User: An arginine on this Bacillus tetratricopeptide repeat protein sits beside a largely hydrophobic patch. How does a 68-residue minibinder engage it?

Target: MGLCYNNLEELDNAEKHFQISYEIHKDRKHIYESKAIFNLAYVKAKKNDLKTALELYQEGQKVAARHNNQDVTEKLKLVKGLYLSFDLQTLREVFKFFEEKNLYGDMEEYAVAVADFLTNKEDRHDAVDFIKWQLKHANKFKGGNI

Starting binder: SVTRREFATAFATILLTGDADGPNPNVISPEEFDRIIARVKERFAGRGIEEAYIEEMRRFAEALREAR

Folding the sequences together gives this model.
Amino acid sequence: MGLCYNNLEELDNAEKHFQISYEIHKDRKHIYESKAIFNLAYVKAKKNDLKTALELYQEGQKVAARHNNQDVTEKLKLVKGLYLSFDLQTLREVFKFFEEKNLYGDMEEYAVAVADFLTNKEDRHDAVDFIKWQLKHANKFKGGNI
Amino acid sequence: SVTRREFATAFATILLTGDADGPNPNVISPEEFDRIIARVKERFAGRGIEEAYIEEMRRFAEALREAR
């Protein structure tokens, strides 16, 4: 699935699909569980459900590590670095990882996602507000860095 | 003239392939911002860039610094 959604209908349809996929893979502990978590987390973040996106990000990192799935570990950092904290250090590290592995398709998709974020005033505003919210409630999200 | 998407893509690419400027790697310092804008303008030499795009991005960089 691409990371660029052209309208709200595409985003709503993607969310429904990924929610079902998430529930199926979680219930069965399927090998694609971490990818299903990433897909849902990204859509939730794009829809500004940042609390759910944060929870899915944290769950996804645990599952990806357990499955030794580096690809999903790096993709989840996109959710953190754009929507949860605008974490430039993280985003730069992911770009370097893709470049070092010659994953230029992923680099292009990632750059498009960052550009889409930067062109959206509400995404920028909501991400800054969420940073402030997390700092205010830091003891609840001790495992996530801001 | 340069579209908003083209501007944002160039800005993102230069930002993400560069090194952090200053002690906080998660903010865009005013000096880094100006260097990125200069490179974006160079990349699109001969095409106009709306000042509104630059100012929107500048306000975002400011908001990040203030939140951190």

Expert: That arginine, target R92, hydrogen-bonds to the binder's backbone and forms a salt bridge with binder E32. The binder's first and third helices cover the patch. All structures and binding outcomes here are computed predictions, not measurements. Each mutant is built on and compared with the reference, the best design so far.

User: What does A to L at position 8 do?

Expert: It ranks better and becomes the reference. On the first helix, alanine touches only target A115, while leucine also reaches T119. The longer side chain probably buries more of the target's surface.

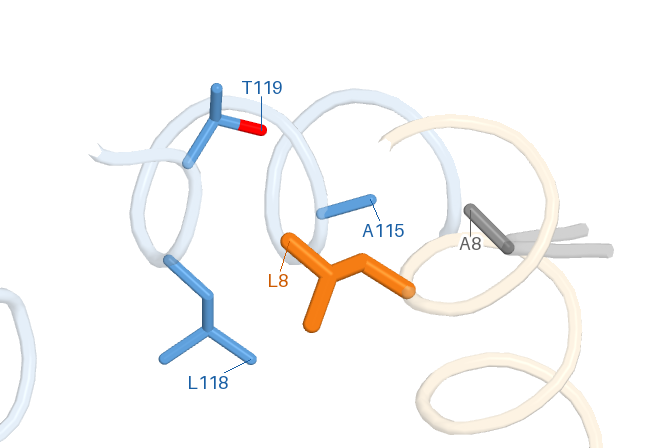
A to L at position 8 beside target A115, L118 and T119, with the old side chain gray, the new one orange and target residues blue. Only one of the repeated predictions is pictured each time, with dashes for its possible hydrogen bonds; the discussion ignores those that don't recur across predictions.

User: And N to D at position 26?

Expert: Predicted affinity decreases sharply. This loop asparagine hydrogen-bonds to the backbone and side chain of target Q89. Aspartate loses those bonds and puts a negative charge near target D87, and the binder shifts. Repulsion is a likely cause.

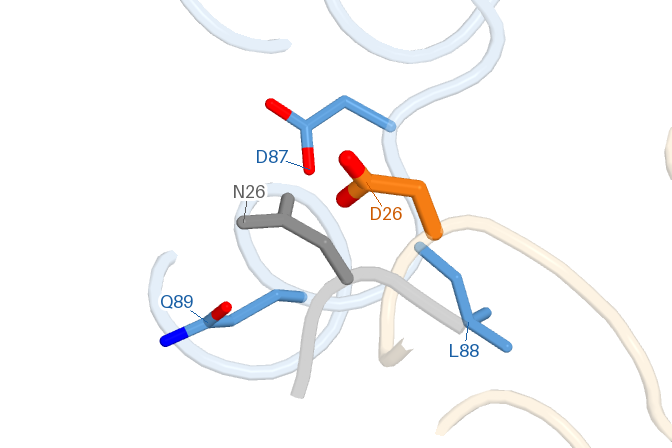
N to D at position 26, with target D87, L88 and Q89.

User: What about L to N at position 8 with L to S at position 16?

Expert: This mutant ranks far worse. In the reference, binder L16 nestles among target L91, R92, F95 and V114, and binder L8 covers target A115 and T119. Polar replacements presumably suit these surfaces poorly, but the mutant cannot be placed reliably, so its contacts are unknown.

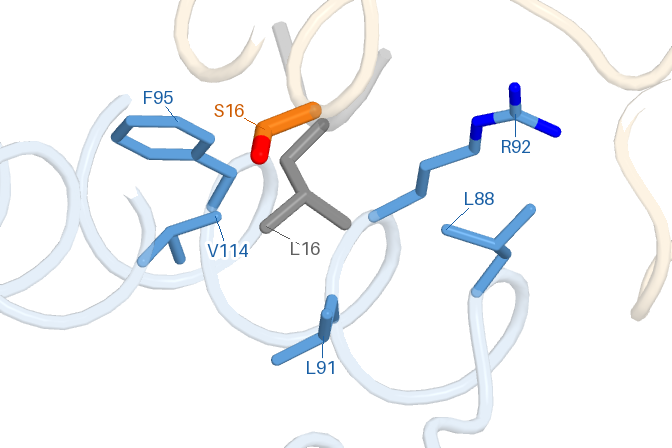
L to S at position 16, with target L91, R92, F95 and V114.

User: R to L at position 4, plus L to A at position 8?

Expert: The ranking is about level, so the reference stays. Leucine at position 4 rests against target T119 as arginine does, while alanine at position 8 keeps only target A115. The contacts don't explain why that loss goes unpenalized here.

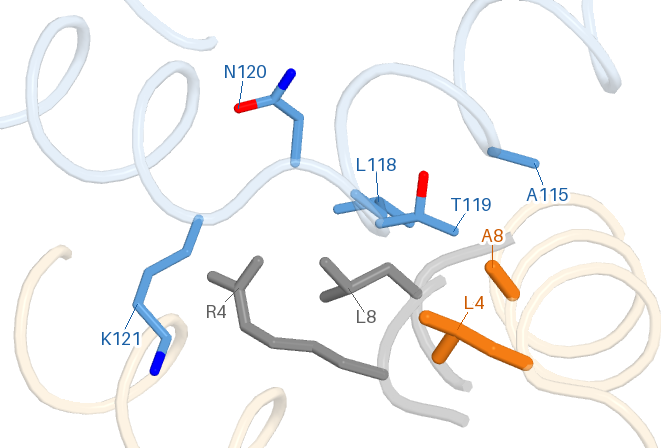
R to L at position 4 and L to A at position 8, with target A115, L118 and T119.

User: How about R to L at position 4 with T to L at position 13?

Expert: Predicted affinity increases, and both mutations enter the reference. On the first helix, T13 only grazes target A111, whereas L13 lies against target F95, M107 and A111. Binder L4 has little contact with target T119. The added hydrophobic packing at position 13 is the likelier explanation, though neither mutation is tested alone.

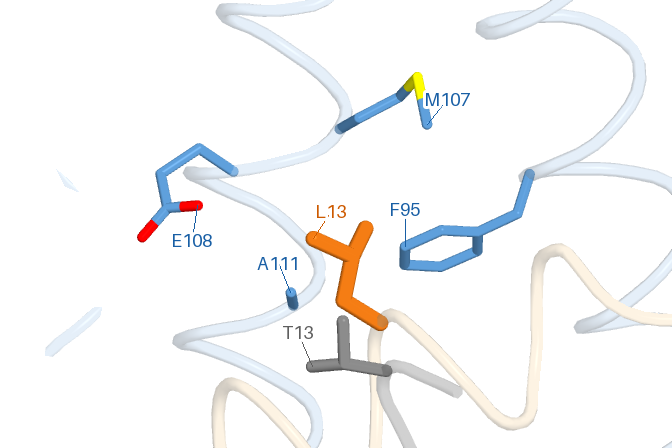
T to L at position 13, with target F95, M107 and A111.

User: E to G at position 56 and F to L at position 60?

Expert: The pair underperforms badly in silico. On the third helix, E56 forms a salt bridge with target R124, and F60 sits among target F86, L118, R124 and V128. Neither replacement holds a lasting contact, and the binder moves. Leucine may be too small to replace the ring, and glycine may also loosen the helix.

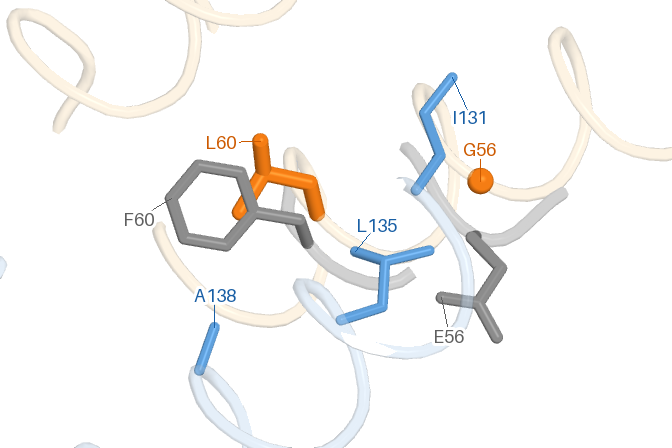
E to G at position 56 and F to L at position 60, with the old binder laid onto the new pose near target I131, L135 and A138.

User: What happens with L to D at position 13 and L to V at position 64?

Expert: Predicted affinity is much lower. Aspartate gives up the packing on target F95 and A111 and only brushes M107. On the third helix, valine loses leucine's contact with target F86. A charge on a nonpolar surface and a shorter reach could both contribute.

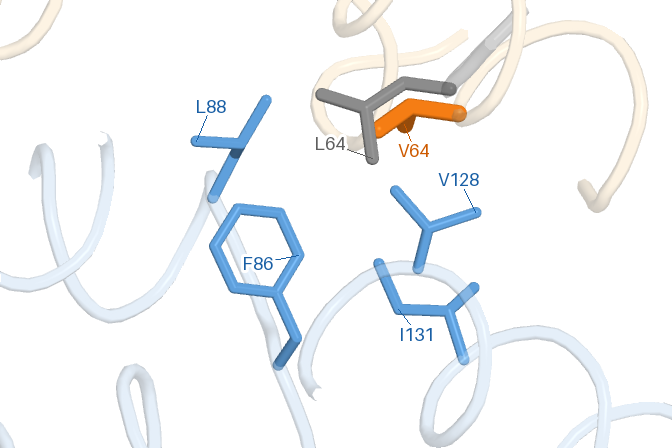
L to V at position 64, with target F86, V128 and I131.

User: L to A at position 8, together with D to P at position 19?

Expert: It ranks far worse. Binder L8 spans target A115, L118 and T119 in this reference, and alanine retains only A115. In the loop, proline removes the salt bridge to target K96 and may restrict the backbone unfavorably.

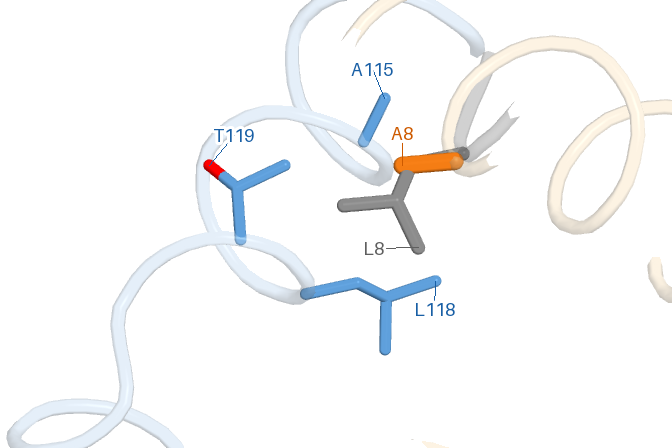
L to A at position 8, with target A115, L118 and T119.

User: And L to A at position 8 by itself?

Expert: Predicted affinity decreases. Alanine again falls short of target L118 and T119, which supports a packing role for leucine. The drop is smaller than in the previous mutant, suggesting that the proline there carries its own cost.

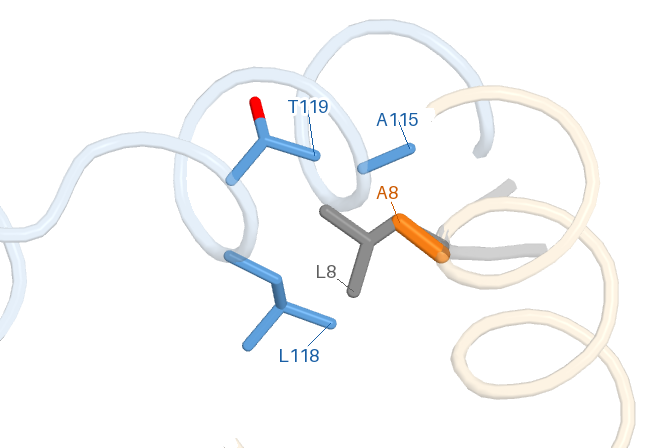
L to A at position 8, beside target A115, L118 and T119.

User: What of L to Y at position 8 with M to E at position 57?

Expert: This mutant underperforms by a wide margin in silico. Tyrosine meets the same target residues as leucine. On the third helix, glutamate gains a salt bridge with target R124 but loses methionine's packing against L118 and R124. The charge pair may be a poor trade for nonpolar contact, although tyrosine's bulk could also matter.

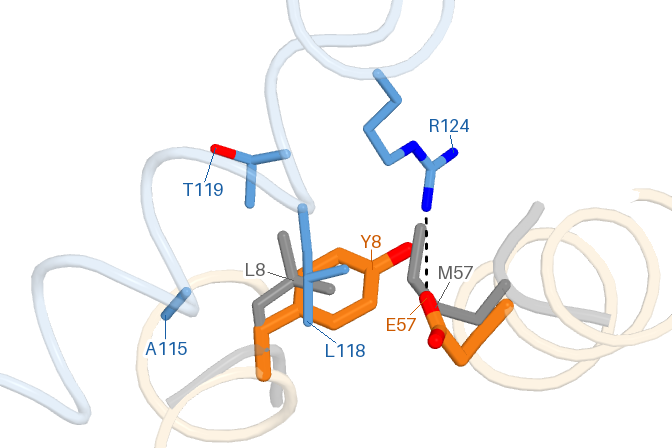
L to Y at position 8 and M to E at position 57, with target A115, L118, T119 and R124.

User: D to E at position 19 and A to L at position 67?

Expert: Predicted affinity is far lower. Glutamate keeps the charge but loses the salt bridge to target K96. Leucine, at the end of the third helix, touches target I131 and K132 just as alanine does, while binder F60 loses target V128. The larger residue may nudge that helix, but the two effects cannot be separated.

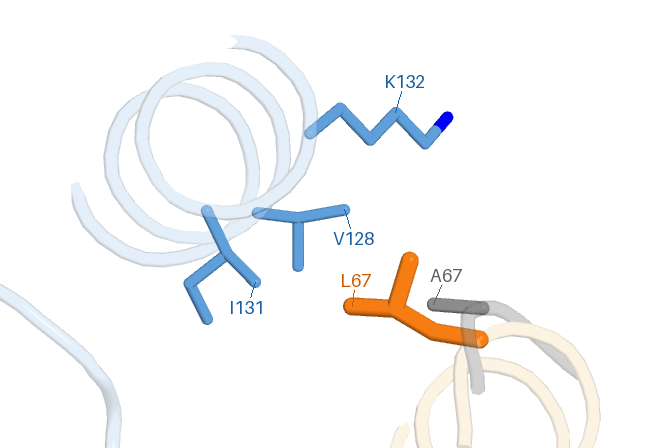
A to L at position 67, with target V128, I131 and K132.

User: How does V to T at position 27 fare?

Expert: It ranks about the same and is not kept. This loop valine skims target L88 and R92. With threonine, the backbone here hydrogen-bonds to R92 while that of binder G18 stops doing so, which may be an even exchange.

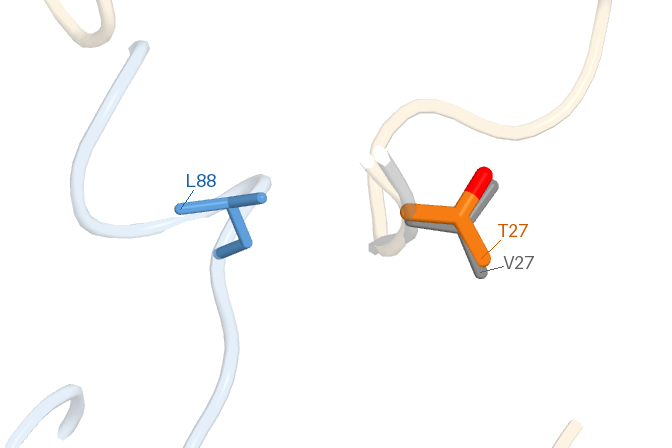
V to T at position 27, with target L88.

User: L to F at position 16, plus E to V at position 56?

Expert: The mutant ranks far worse. No reliable bound arrangement emerges, so only the old contacts offer clues. Phenylalanine may crowd the space between target L91, R92, F95 and V114, and valine cannot keep glutamate's salt bridge with target R124.

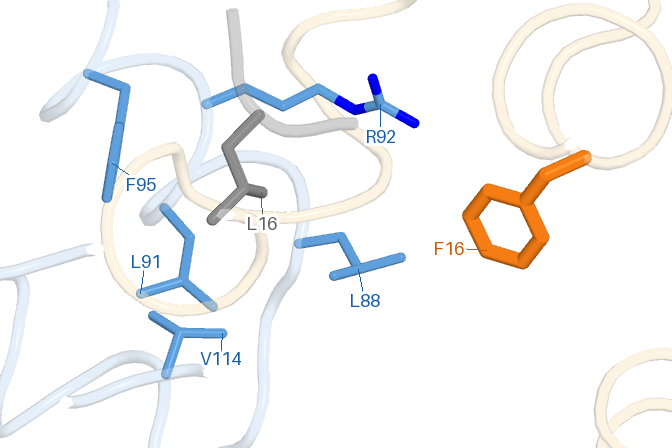
L to F at position 16, with the mutant laid onto the earlier design's pose near target L91, R92, F95 and V114.

User: What about D to K at position 19 with R to F at position 68?

Expert: Predicted affinity is essentially unchanged, and the reference stands. Lysine loses the salt bridge to target K96, while the terminal phenylalanine settles against target I131 and L135, which arginine hardly reaches. Either a gain offsets a loss, or neither contact matters much.

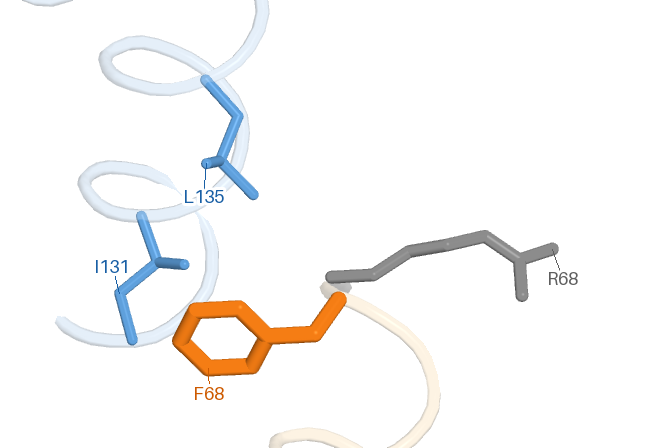
R to F at position 68, with target I131 and L135.

User: R to T at position 5 and P to H at position 25?

Expert: The pair performs on a par with the reference in silico and is not carried forward. Threonine drops the first helix's salt bridge to target D116. In the loop, histidine preserves proline's contact with target Q89 and the backbone bond to R92. That salt bridge seems dispensable in this setting.

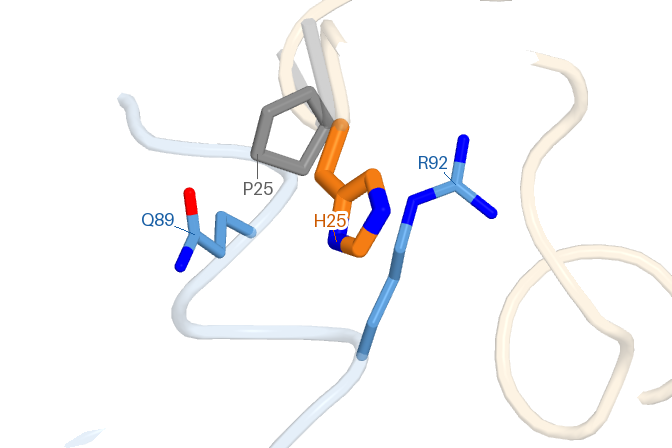
P to H at position 25, with target Q89 and R92.

User: And L to A at position 8 with R to Q at position 68?

Expert: It ranks about level, leaving the reference in place. Alanine loses target L118 and T119, and glutamine only brushes target L135. Since the alanine alone ranks worse, glutamine may compensate, but the contacts don't show how.

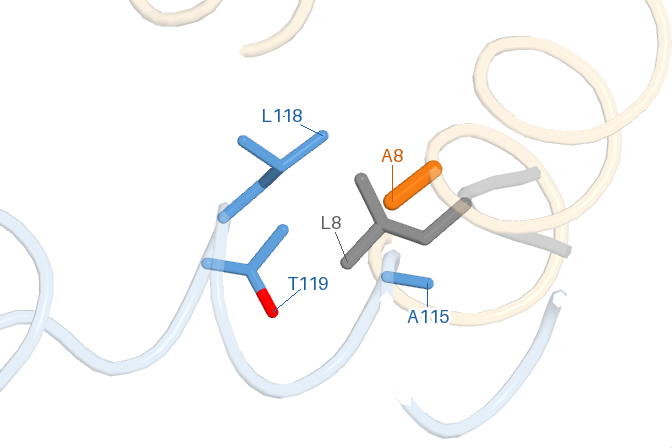
L to A at position 8, near target A115, L118 and T119.

User: Which design ranks best overall?

Expert: The one combining R to L at position 4, A to L at position 8 and T to L at position 13. It ranks far better than the start, and its interface is predicted with confidence.

Its sequence: SVTLREFLTAFALILLTGDADGPNPNVISPEEFDRIIARVKERFAGRGIEEAYIEEMRRFAEALREAR

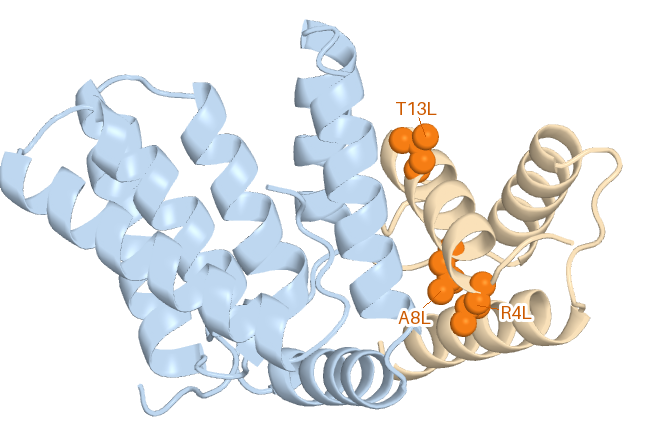
The whole final complex, with the target pale blue, the binder pale orange and side chains that differ from the start as orange spheres.

User: So what does this target want from a binder?

Expert: The predictions favor leucines along the binder's first helix: position 8 against target A115, L118 and T119, position 13 against F95, M107 and A111, and position 16 among L91, F95 and V114. On the third helix, they favor keeping nonpolar M57, F60 and L64 over the patch formed by target F86, L118 and V128, with acidic E56 facing target R124 and a small residue at position 67. Of these, only position 8 is tested alone.

In the loop, they favor a neutral, hydrogen-bonding asparagine at position 26, and the best design keeps backbone bonds and binder E32 around target R92. They argue against a negative charge beside target D87 and, on the evidence of paired mutations, against proline at binder position 19, polar residues on the hydrophobic face, and smaller side chains at positions 60 and 64.